# Minibinder edits at the LptA interface

The target is the lipopolysaccharide export system protein LptA, from Pseudomonadota.

Target sequence: MKNKYLLFVLLFIIGTSSYALKTDASKPVEITADHATFDQKNMVSVFTGNVVITQGTLVVHSEKGTASQDKEGYQTIQLFGSPVTFSQLNDDGEKTEGQGNNFQYTTKTNLAVLSGRARVKKGDNLVIGDKLTYNTQSQIFTANSTDANGVTTTKSGRVTVILQPNQKAQDGNKQSGINLQ

Starting binder sequence: SDNMTPEQRARLEKLESEYRATAEEAQRVKDDPDKPDDDPEKQDAVRRLYMRLFFLSIFIAMHIAAAQ

Co-folded model of the target and the binder:
Amino acid sequence: MKNKYLLFVLLFIIGTSSYALKTDASKPVEITADHATFDQKNMVSVFTGNVVITQGTLVVHSEKGTASQDKEGYQTIQLFGSPVTFSQLNDDGEKTEGQGNNFQYTTKTNLAVLSGRARVKKGDNLVIGDKLTYNTQSQIFTANSTDANGVTTTKSGRVTVILQPNQKAQDGNKQSGINLQ
Amino acid sequence: SDNMTPEQRARLEKLESEYRATAEEAQRVKDDPDKPDDDPEKQDAVRRLYMRLFFLSIFIAMHIAAAQ
């Protein structure tokens, strides 16, 4: 029995679209997993075991994932792993890659949140923190340093930023925003 | 085969309607003659609409699979 019909359905549904813009987001989406279940009443899909999501150059690996839709139609994806990893090439060929233990994205806020020993590398620049947030609408990347406070108990985590060329002194008590393109 | 309850069928039909509406809006934004294809607001709108199509595709496929 094959549970790969998601690829087949995506090609059928969106195969007649035409594109004027080039992005990974315009490419077909594939999800593979060892198991998938769907709770139609609560609009929750659960993927477990070697979860791989691809869309163009975007590749995501996790141990478990969920996709849900609330009653207003806002959609959320959550990924869990040790770690969850992703990689993508932007249109100019620059590689973005990252990892963390938890990932969440919701269409309600357009916020992508990577947490739990989170790391994102874009080109030669690396950001490490307890919680890294990306707004897909504004394309603003935010790292929380002081108050990774939802993640640590009595001591806050620190943000580490490594920039190339490597003359920057490390300052773990700063919060920074990095624009991801 | 066709083991879908009326409630399940209604949910699937709603999802398919939302998919079609979202795809039509994405096409209208892409075809807007008053904005060039590299306009940042046009690109952002198309990106958001394709993200919604991504989720709707997942839910539609899973509703169909659950009825098999």
């Amino acid at each position: 029995m094959k549970n790969k019909y998601l690829l087949f359905v995506l090609l059928f549904i969106i195969g007649t679209s035409s594109y004027a813009l080039k992005t990974d987001a315009s490419k077909p989406v594939e999800i593979t997993a060892d198991h998938a279940t769907f709770d139609q009443k609560n609009m929750v899909s659960v993927f477990t075991g070697n979860v791989v999501i691809t869309q163009g150059t975007l590749v995501v690996h996790s141990e478990k994932g969920t996709a849900s839709q609330d009653k207003e139609g806002y959609q959320t994806i959550q990924l869990f792993g040790s770690p969850v990893t992703f990689s993508q090439l932007n249109d100019d060929g620059e590689k973005t890659e990252g990892q963390g233990n938890n990932f969440q994205y919701t269409t309600k806020t357009n916020l992508a949140v990577l947490s739990g020993r989170a790391r994102v590398k874009k080109g030669d620049n690396l950001v490490i923190g307890d919680k890294l947030t990306y707004n897909t609408q504004s394309q603003i990347f935010t790292a929380n340093s002081t108050d990774a406070n939802g993640v640590t108990t009595t001591k806050s985590g620190r943000v580490t930023v490594i920039l190339q060329p490597n003359q920057k002194a490390q300052d773990g008590n700063k919060q920074s925003g990095i624009n991801l393109q | 085969s066709d083991n879908m309850t009326p409630e399940q069928r209604a949910r699937l039909e709603k999802l398919e309607s939302e998919y079609r509406a979202t795809a039509e809006e994405a096409q209208r934004v892409k075809d807007d003659p008053d904005k060039p294809d590299d306009d940042p607001e046009k690109q952002d709108a198309v990106r958001r609409l394709y993200m919604r199509l991504f989720f709707l595709s997942i839910f539609i496929a899973m509703h169909i699979a659950a009825a098999q």

All structures and outcomes here are computed rather than measured, with each effect drawn from a comparison of predicted interfaces.

## Helix 2 and the target surface along it

Round 1 makes the edit M51→E in helix 2 of the starting binder. With it present, the predicted hold on the target tightens. Methionine rests against the target's strand residue Y105. Glutamate keeps that contact, adds a hydrogen bond to Y105 and reaches target F8. The pose shifts, and binder R47 engages the target's loop at T136 and Q137, so the gain may come from both positions. E51 is carried into the template, the best design so far, on which each edit is made.

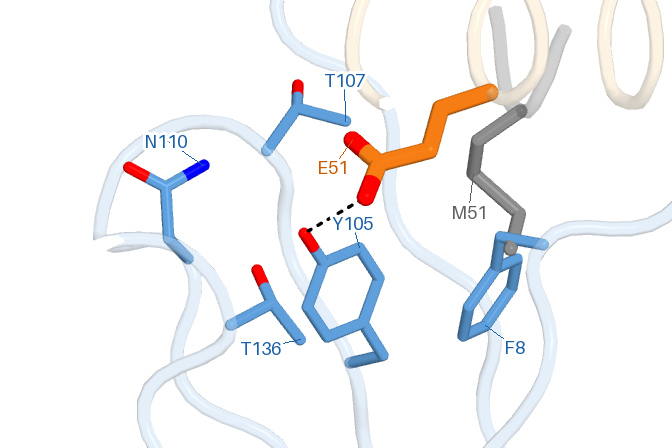
M51→E near target F8, Y105 and T136, with the old side chain in gray, the new one in orange and target residues in blue. Throughout, dashed lines are the polar contacts of just the one model drawn; the text goes by what most predictions agree on, which may be fewer bonds.

Round 2 tries D44→H in helix 2, and its predicted effect on binding is unfavorable. Histidine leans on target Q137, which aspartate only grazes. The binder shifts, however, and its R47 loses the target's T136 and Q137. A new hydrogen bond from binder R52 to the backbone of target G73 apparently does not compensate.

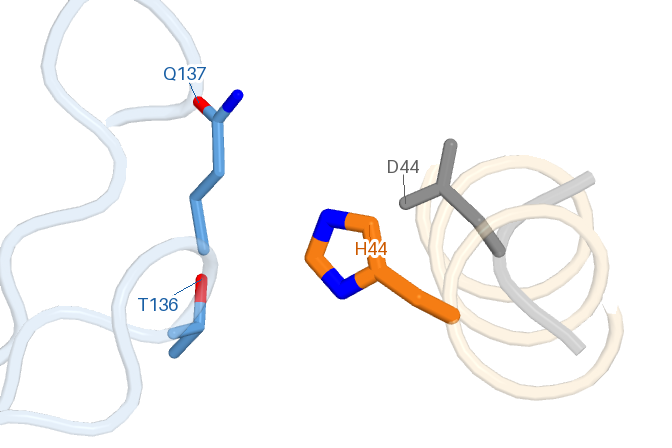
D44→H beside target T136 and Q137.

In round 3, F55→Y is predicted to come out far behind the template. Phenylalanine, in the middle of helix 2, lies against the target's F8 and strand residues A67, Q75, T76 and I77. The tyrosine variant cannot be placed reliably, so it offers no contacts to compare. One possibility is that the site fits phenylalanine too closely to accept an added hydroxyl.

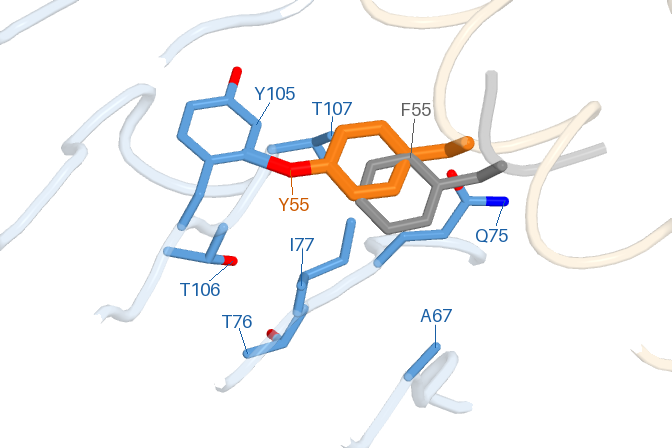
F55→Y among target A67, Q75, T76 and I77.

Round 4 brings E51→S. Predicted affinity for the target worsens. Serine scarcely reaches target Y105, losing both the hydrogen bond and the contact with target F8, while binder M62 leaves target A36 and T37. Polarity alone seems insufficient here without the length to reach a partner.

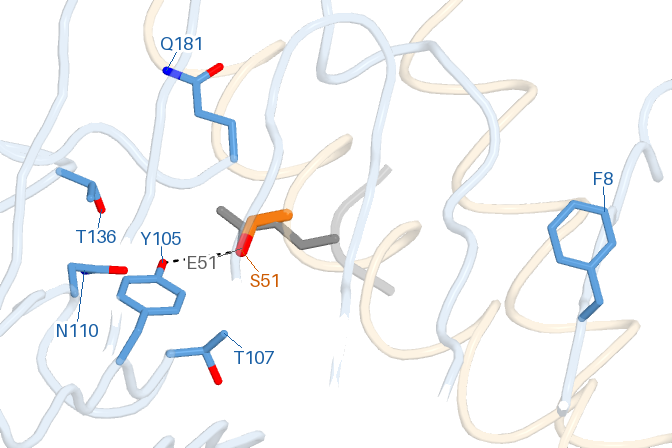
E51→S with target F8, Y105 and T136.

For predicted binding, round 5's R52→A is highly detrimental. This helix 2 arginine only brushes target Q75, yet the alanine variant has no dependable placement on the target. So slight a contact does not explain so large a loss.

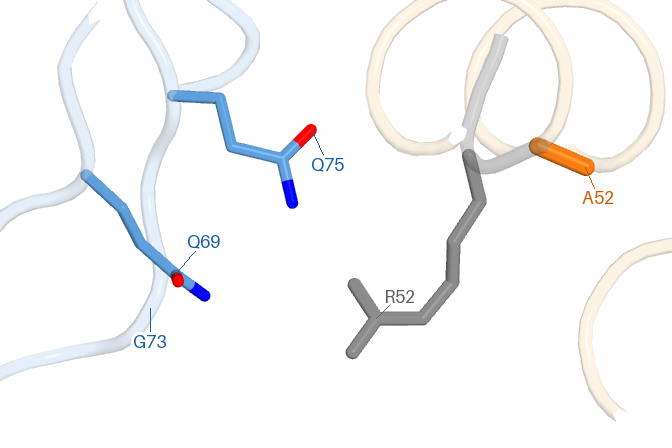
R52→A near target Q69, G73 and Q75.

With Y50→E present in round 6, the modelled hold on the target stays about the same. Both side chains reach from helix 2 to A25 in a target helix, which suggests that this contact needs no aromatic ring. Binder F54 loses target I77 at no evident cost. The template keeps Y50.

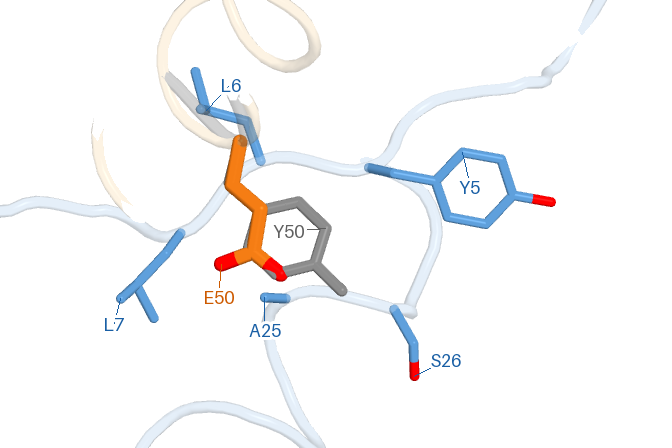
Y50→E beside target A25 and S26.

## The C-terminal part of helix 2 and the binder's loop

Round 7 tries M62→T, and its predicted effect on binding is strongly favorable. Methionine spreads over the target's strand residues A36, T37, F38 and F47. The shorter threonine keeps A36 and forms a hydrogen bond with target S45. As the pose shifts, binder L15, F54 and F55 gain target F38, I53 and Y105, respectively, while binder I58 loses target F47 and binder H63 loses target Q40. A small side chain with a polar partner probably lets the whole helix seat better. T62 joins E51 in the template.

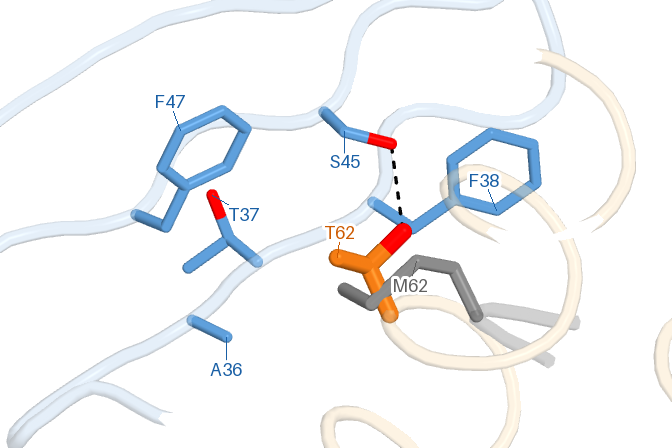
M62→T among target A36, T37, F38, S45 and F47.

In round 8, A66→V is expected to come out behind the template. Near the tip of helix 2, both side chains meet the target's strand residue T37, so the extra bulk finds no new partner. Binder F55 also loses target Y105, perhaps because branched valine slightly disturbs the fit along the helix.

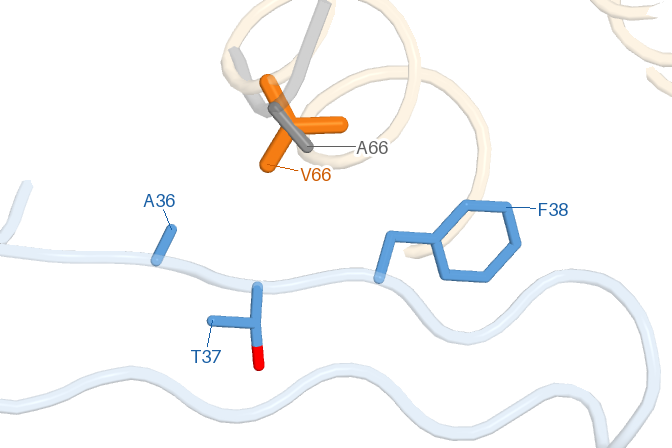
A66→V next to target A36, T37 and F38.

Round 9 brings D37→S, in the loop between the binder's helices. Predicted affinity is maintained. Either residue makes only glancing contact with target L21, so the charge appears to contribute little to the interface. The template keeps D37.

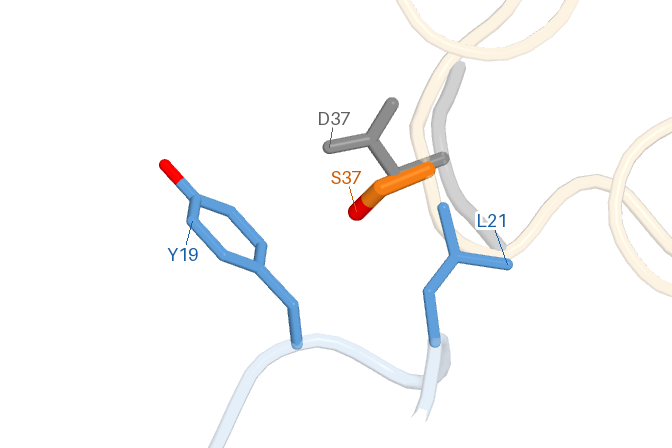
D37→S near target Y19 and L21.

## The binding face of helix 2

For predicted binding, round 10's F59→Q is very detrimental. Phenylalanine covers the target's strand residues F38, M43, A67, S68 and Q69, whereas glutamine merely skims target M43 and S45. The pose shifts, and target F38 exchanges its contact with binder L15 for one with binder T62. A flexible amide seems a poor substitute for a broad nonpolar ring on this patch.

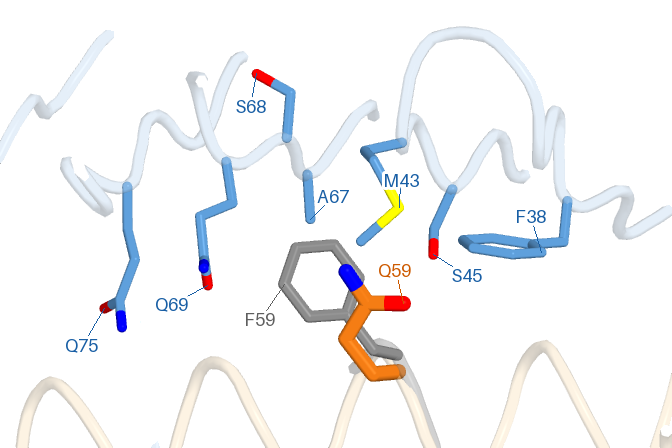
F59→Q among target F38, M43, S45, A67 and Q69.

With R47→I present in round 11, the predicted hold loosens. Arginine lies along the target's loop residues T136 and Q137 and hydrogen bonds to T136. Isoleucine keeps no consistent contact with the target, presumably because its side chain is shorter and cannot form such a bond.

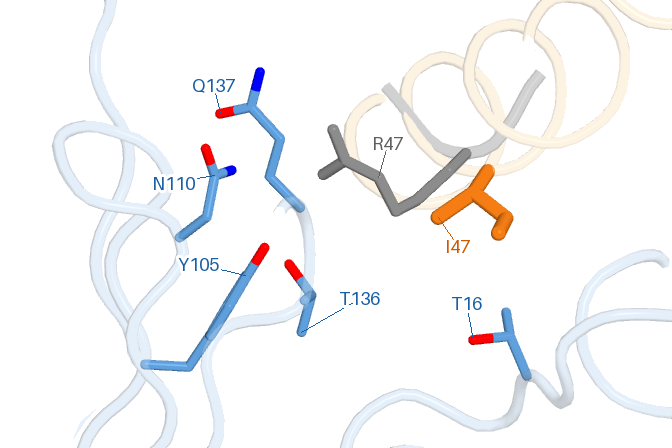
R47→I beside target T136 and Q137.

Round 12 tries Y50→N, and its computed effect on binding is essentially null. Asparagine retains target A25 but gives up S26, while binder D38 and V46 pick up target Y19 and L21, respectively. Together with round 6, this suggests a tolerant position. Y50 stays in the template.

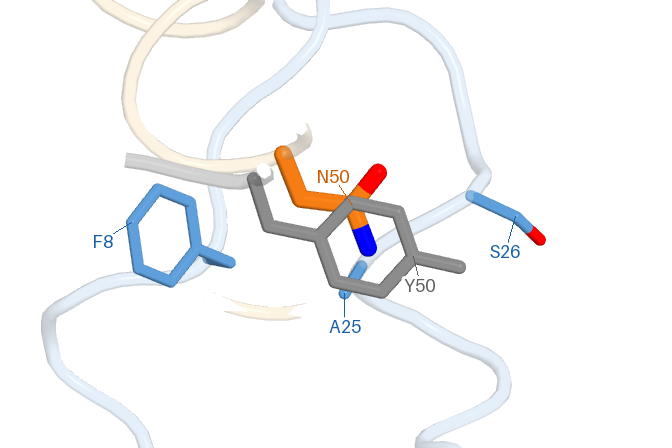
Y50→N with target F8, A25 and S26.

In round 13, F54→H is predicted to fall far behind the template. Phenylalanine sits against the target's nonpolar V29 and I53. Histidine keeps V29, loses I53, and hydrogen bonds to target Q55 and the backbone of target A25. In the shifted pose, binder I58 and T62 gain contacts, but binder L15 and F55 lose target F38 and Y105, respectively. The new bonds apparently cannot repay the lost hydrophobic packing and the cost of taking a polar ring out of water.

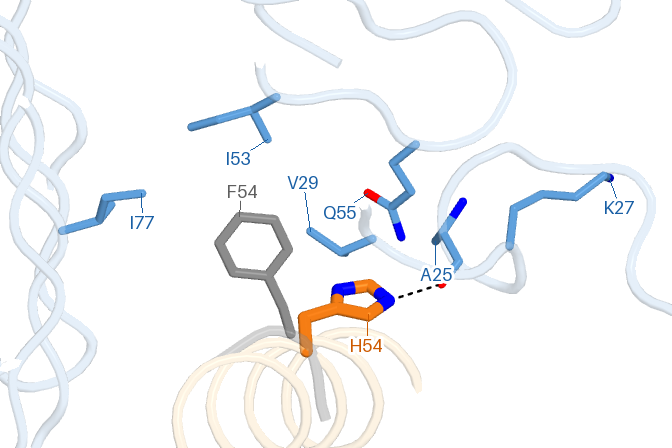
F54→H among target A25, V29, I53 and Q55.

Round 14 brings F55→S. Predicted affinity worsens sharply. The ring spans the target's A67, Q75, T76, I77 and Y105, while serine reaches only Q75, with a hydrogen bond. Binder F54 and I58 find extra contacts, but binder F59 loses target F38 and M43. Serine probably leaves too much of the site unfilled.

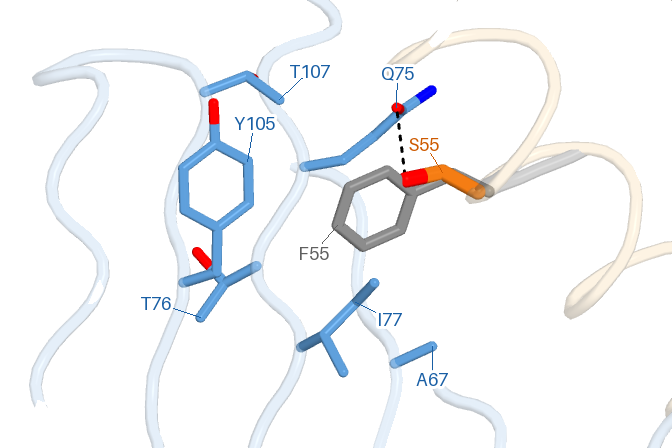
F55→S with target A67, Q75, I77 and Y105.

## Helix 1 and the middle of helix 2

For predicted binding, round 15's R11→T is beneficial. On helix 1, arginine rests against the target's loop residue Q40. Threonine preserves the contact and adds a hydrogen bond, and binder E7 now bonds to target Q40 as well. The compact side chain may both position a hydroxyl well and leave room for E7. T11 joins E51 and T62 in the template.

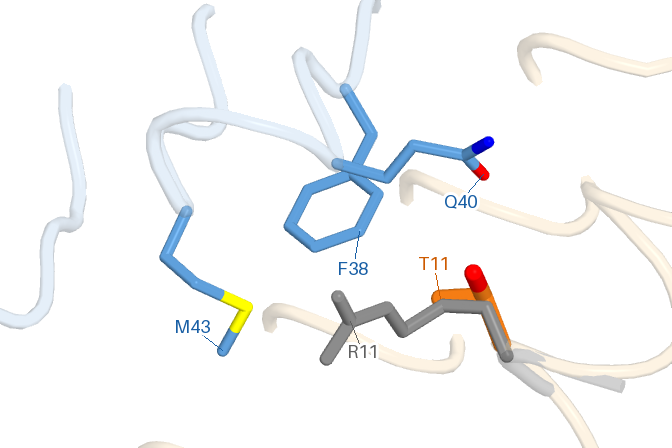
R11→T near target F38, Q40 and M43.

With I58→Y present in round 16, the modelled hold loosens. Isoleucine, on helix 2, meets the target's V29, I31 and A67. Tyrosine gives up V29, extends to target S45, F47 and I77, and hydrogen bonds to the backbone of target G65. Its neighbors gain contacts too, but binder L15 loses target F38 and binder T62 loses target A36. The contacts do not clearly explain the result, though the larger ring may crowd the interface.

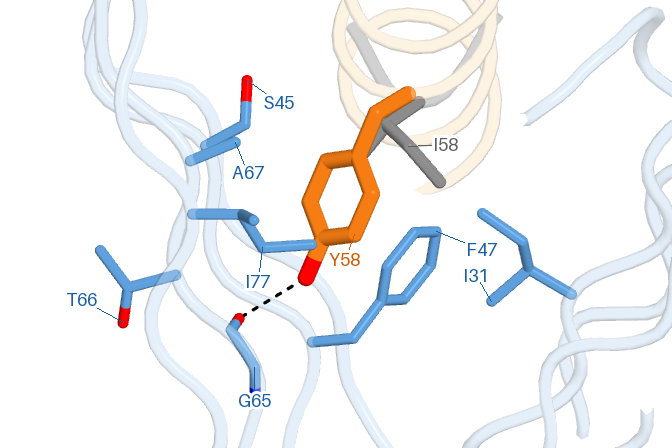
I58→Y among target I31, S45, F47, G65, A67 and I77.

Round 17 tries R52→N, and its predicted effect on binding is strongly unfavorable. In this template the arginine hydrogen bonds to the target's strand residue Q69, while the asparagine variant yields no trustworthy pose. That bond is absent from the template of round 5, where alanine also does badly, so it is unlikely to be the whole reason. Arginine's length or charge may matter in a way the contacts do not show.

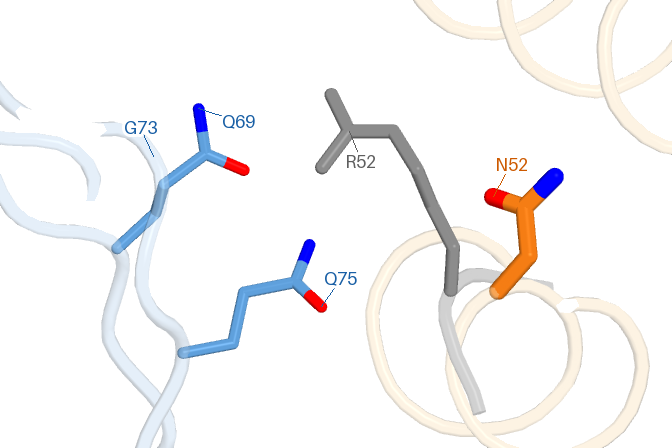
R52→N laid onto the template's pose, with target Q69, G73 and Q75.

In round 18, F55→W is expected to come out far behind the template. Tryptophan keeps most of phenylalanine's partners but trades target A67 for T107. The binder shifts, and although its A66 gains target F38, helix 1 loses ground: E7 no longer bonds to target Q40, T11 no longer nestles against it, and L15 leaves target F38. With tyrosine and serine also faring poorly, the site appears to select for both the size and the nonpolar character of phenylalanine.

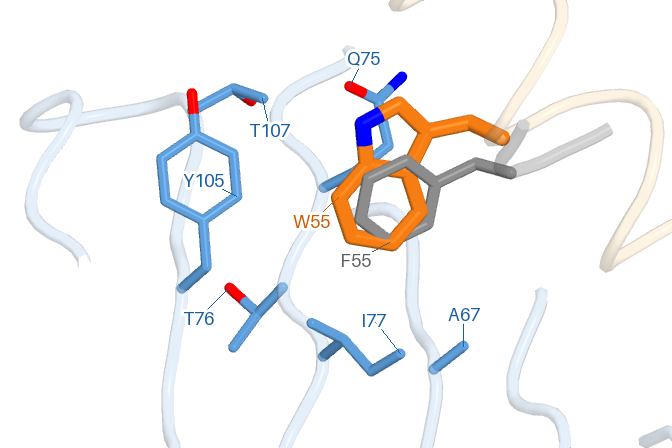
F55→W among target A67, Q75, I77, Y105 and T107.

## The interface as a whole

The best design overall carries R11→T + M51→E + M62→T. It is predicted to bind far better than the starting binder, and its interface is modelled with confidence.

Final binder sequence: SDNMTPEQRATLEKLESEYRATAEEAQRVKDDPDKPDDDPEKQDAVRRLYERLFFLSIFIATHIAAAQ

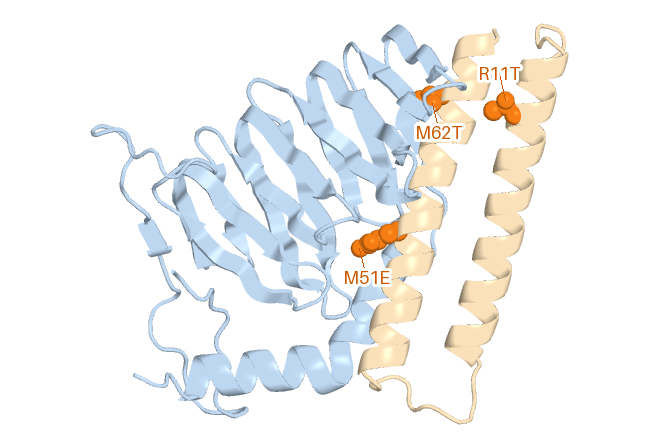
The whole final complex, with the target in pale blue, the binder in pale orange and the side chains that differ from the start as orange spheres.

The predictions favor a nonpolar core on helix 2, lying mainly across the target's strands. Binder F54 covers target V29, I53 and I77; binder F55 fits among target A67, Q75 to I77 and Y105; and binder F59 covers target F38, M43 and A67 to Q69. Phenylalanine is strongly preferred to every replacement tried at these positions. Beside them, binder position 58 does better with isoleucine than with tyrosine.

Around this core, the predictions favor polar side chains whose length suits their partners. Short threonines at binder positions 11 and 62 bond to target Q40 and S45, respectively. Longer residues serve elsewhere: binder E51 reaches target Y105 and T136, and binder R47 reaches target T136. Binder R52, which bonds to target Q69, is worth keeping even though its importance is not fully explained. Binder positions 37 and 50 tolerate the edits tried.

The edits to avoid, on these predictions, are those that make the core more polar or bulkier, shorten the binder's side chains at 47, 51 or 52, or place histidine at 44 or valine at 66. An added hydrogen bond tends to help around the core, but does not make up for a disturbed fit within it.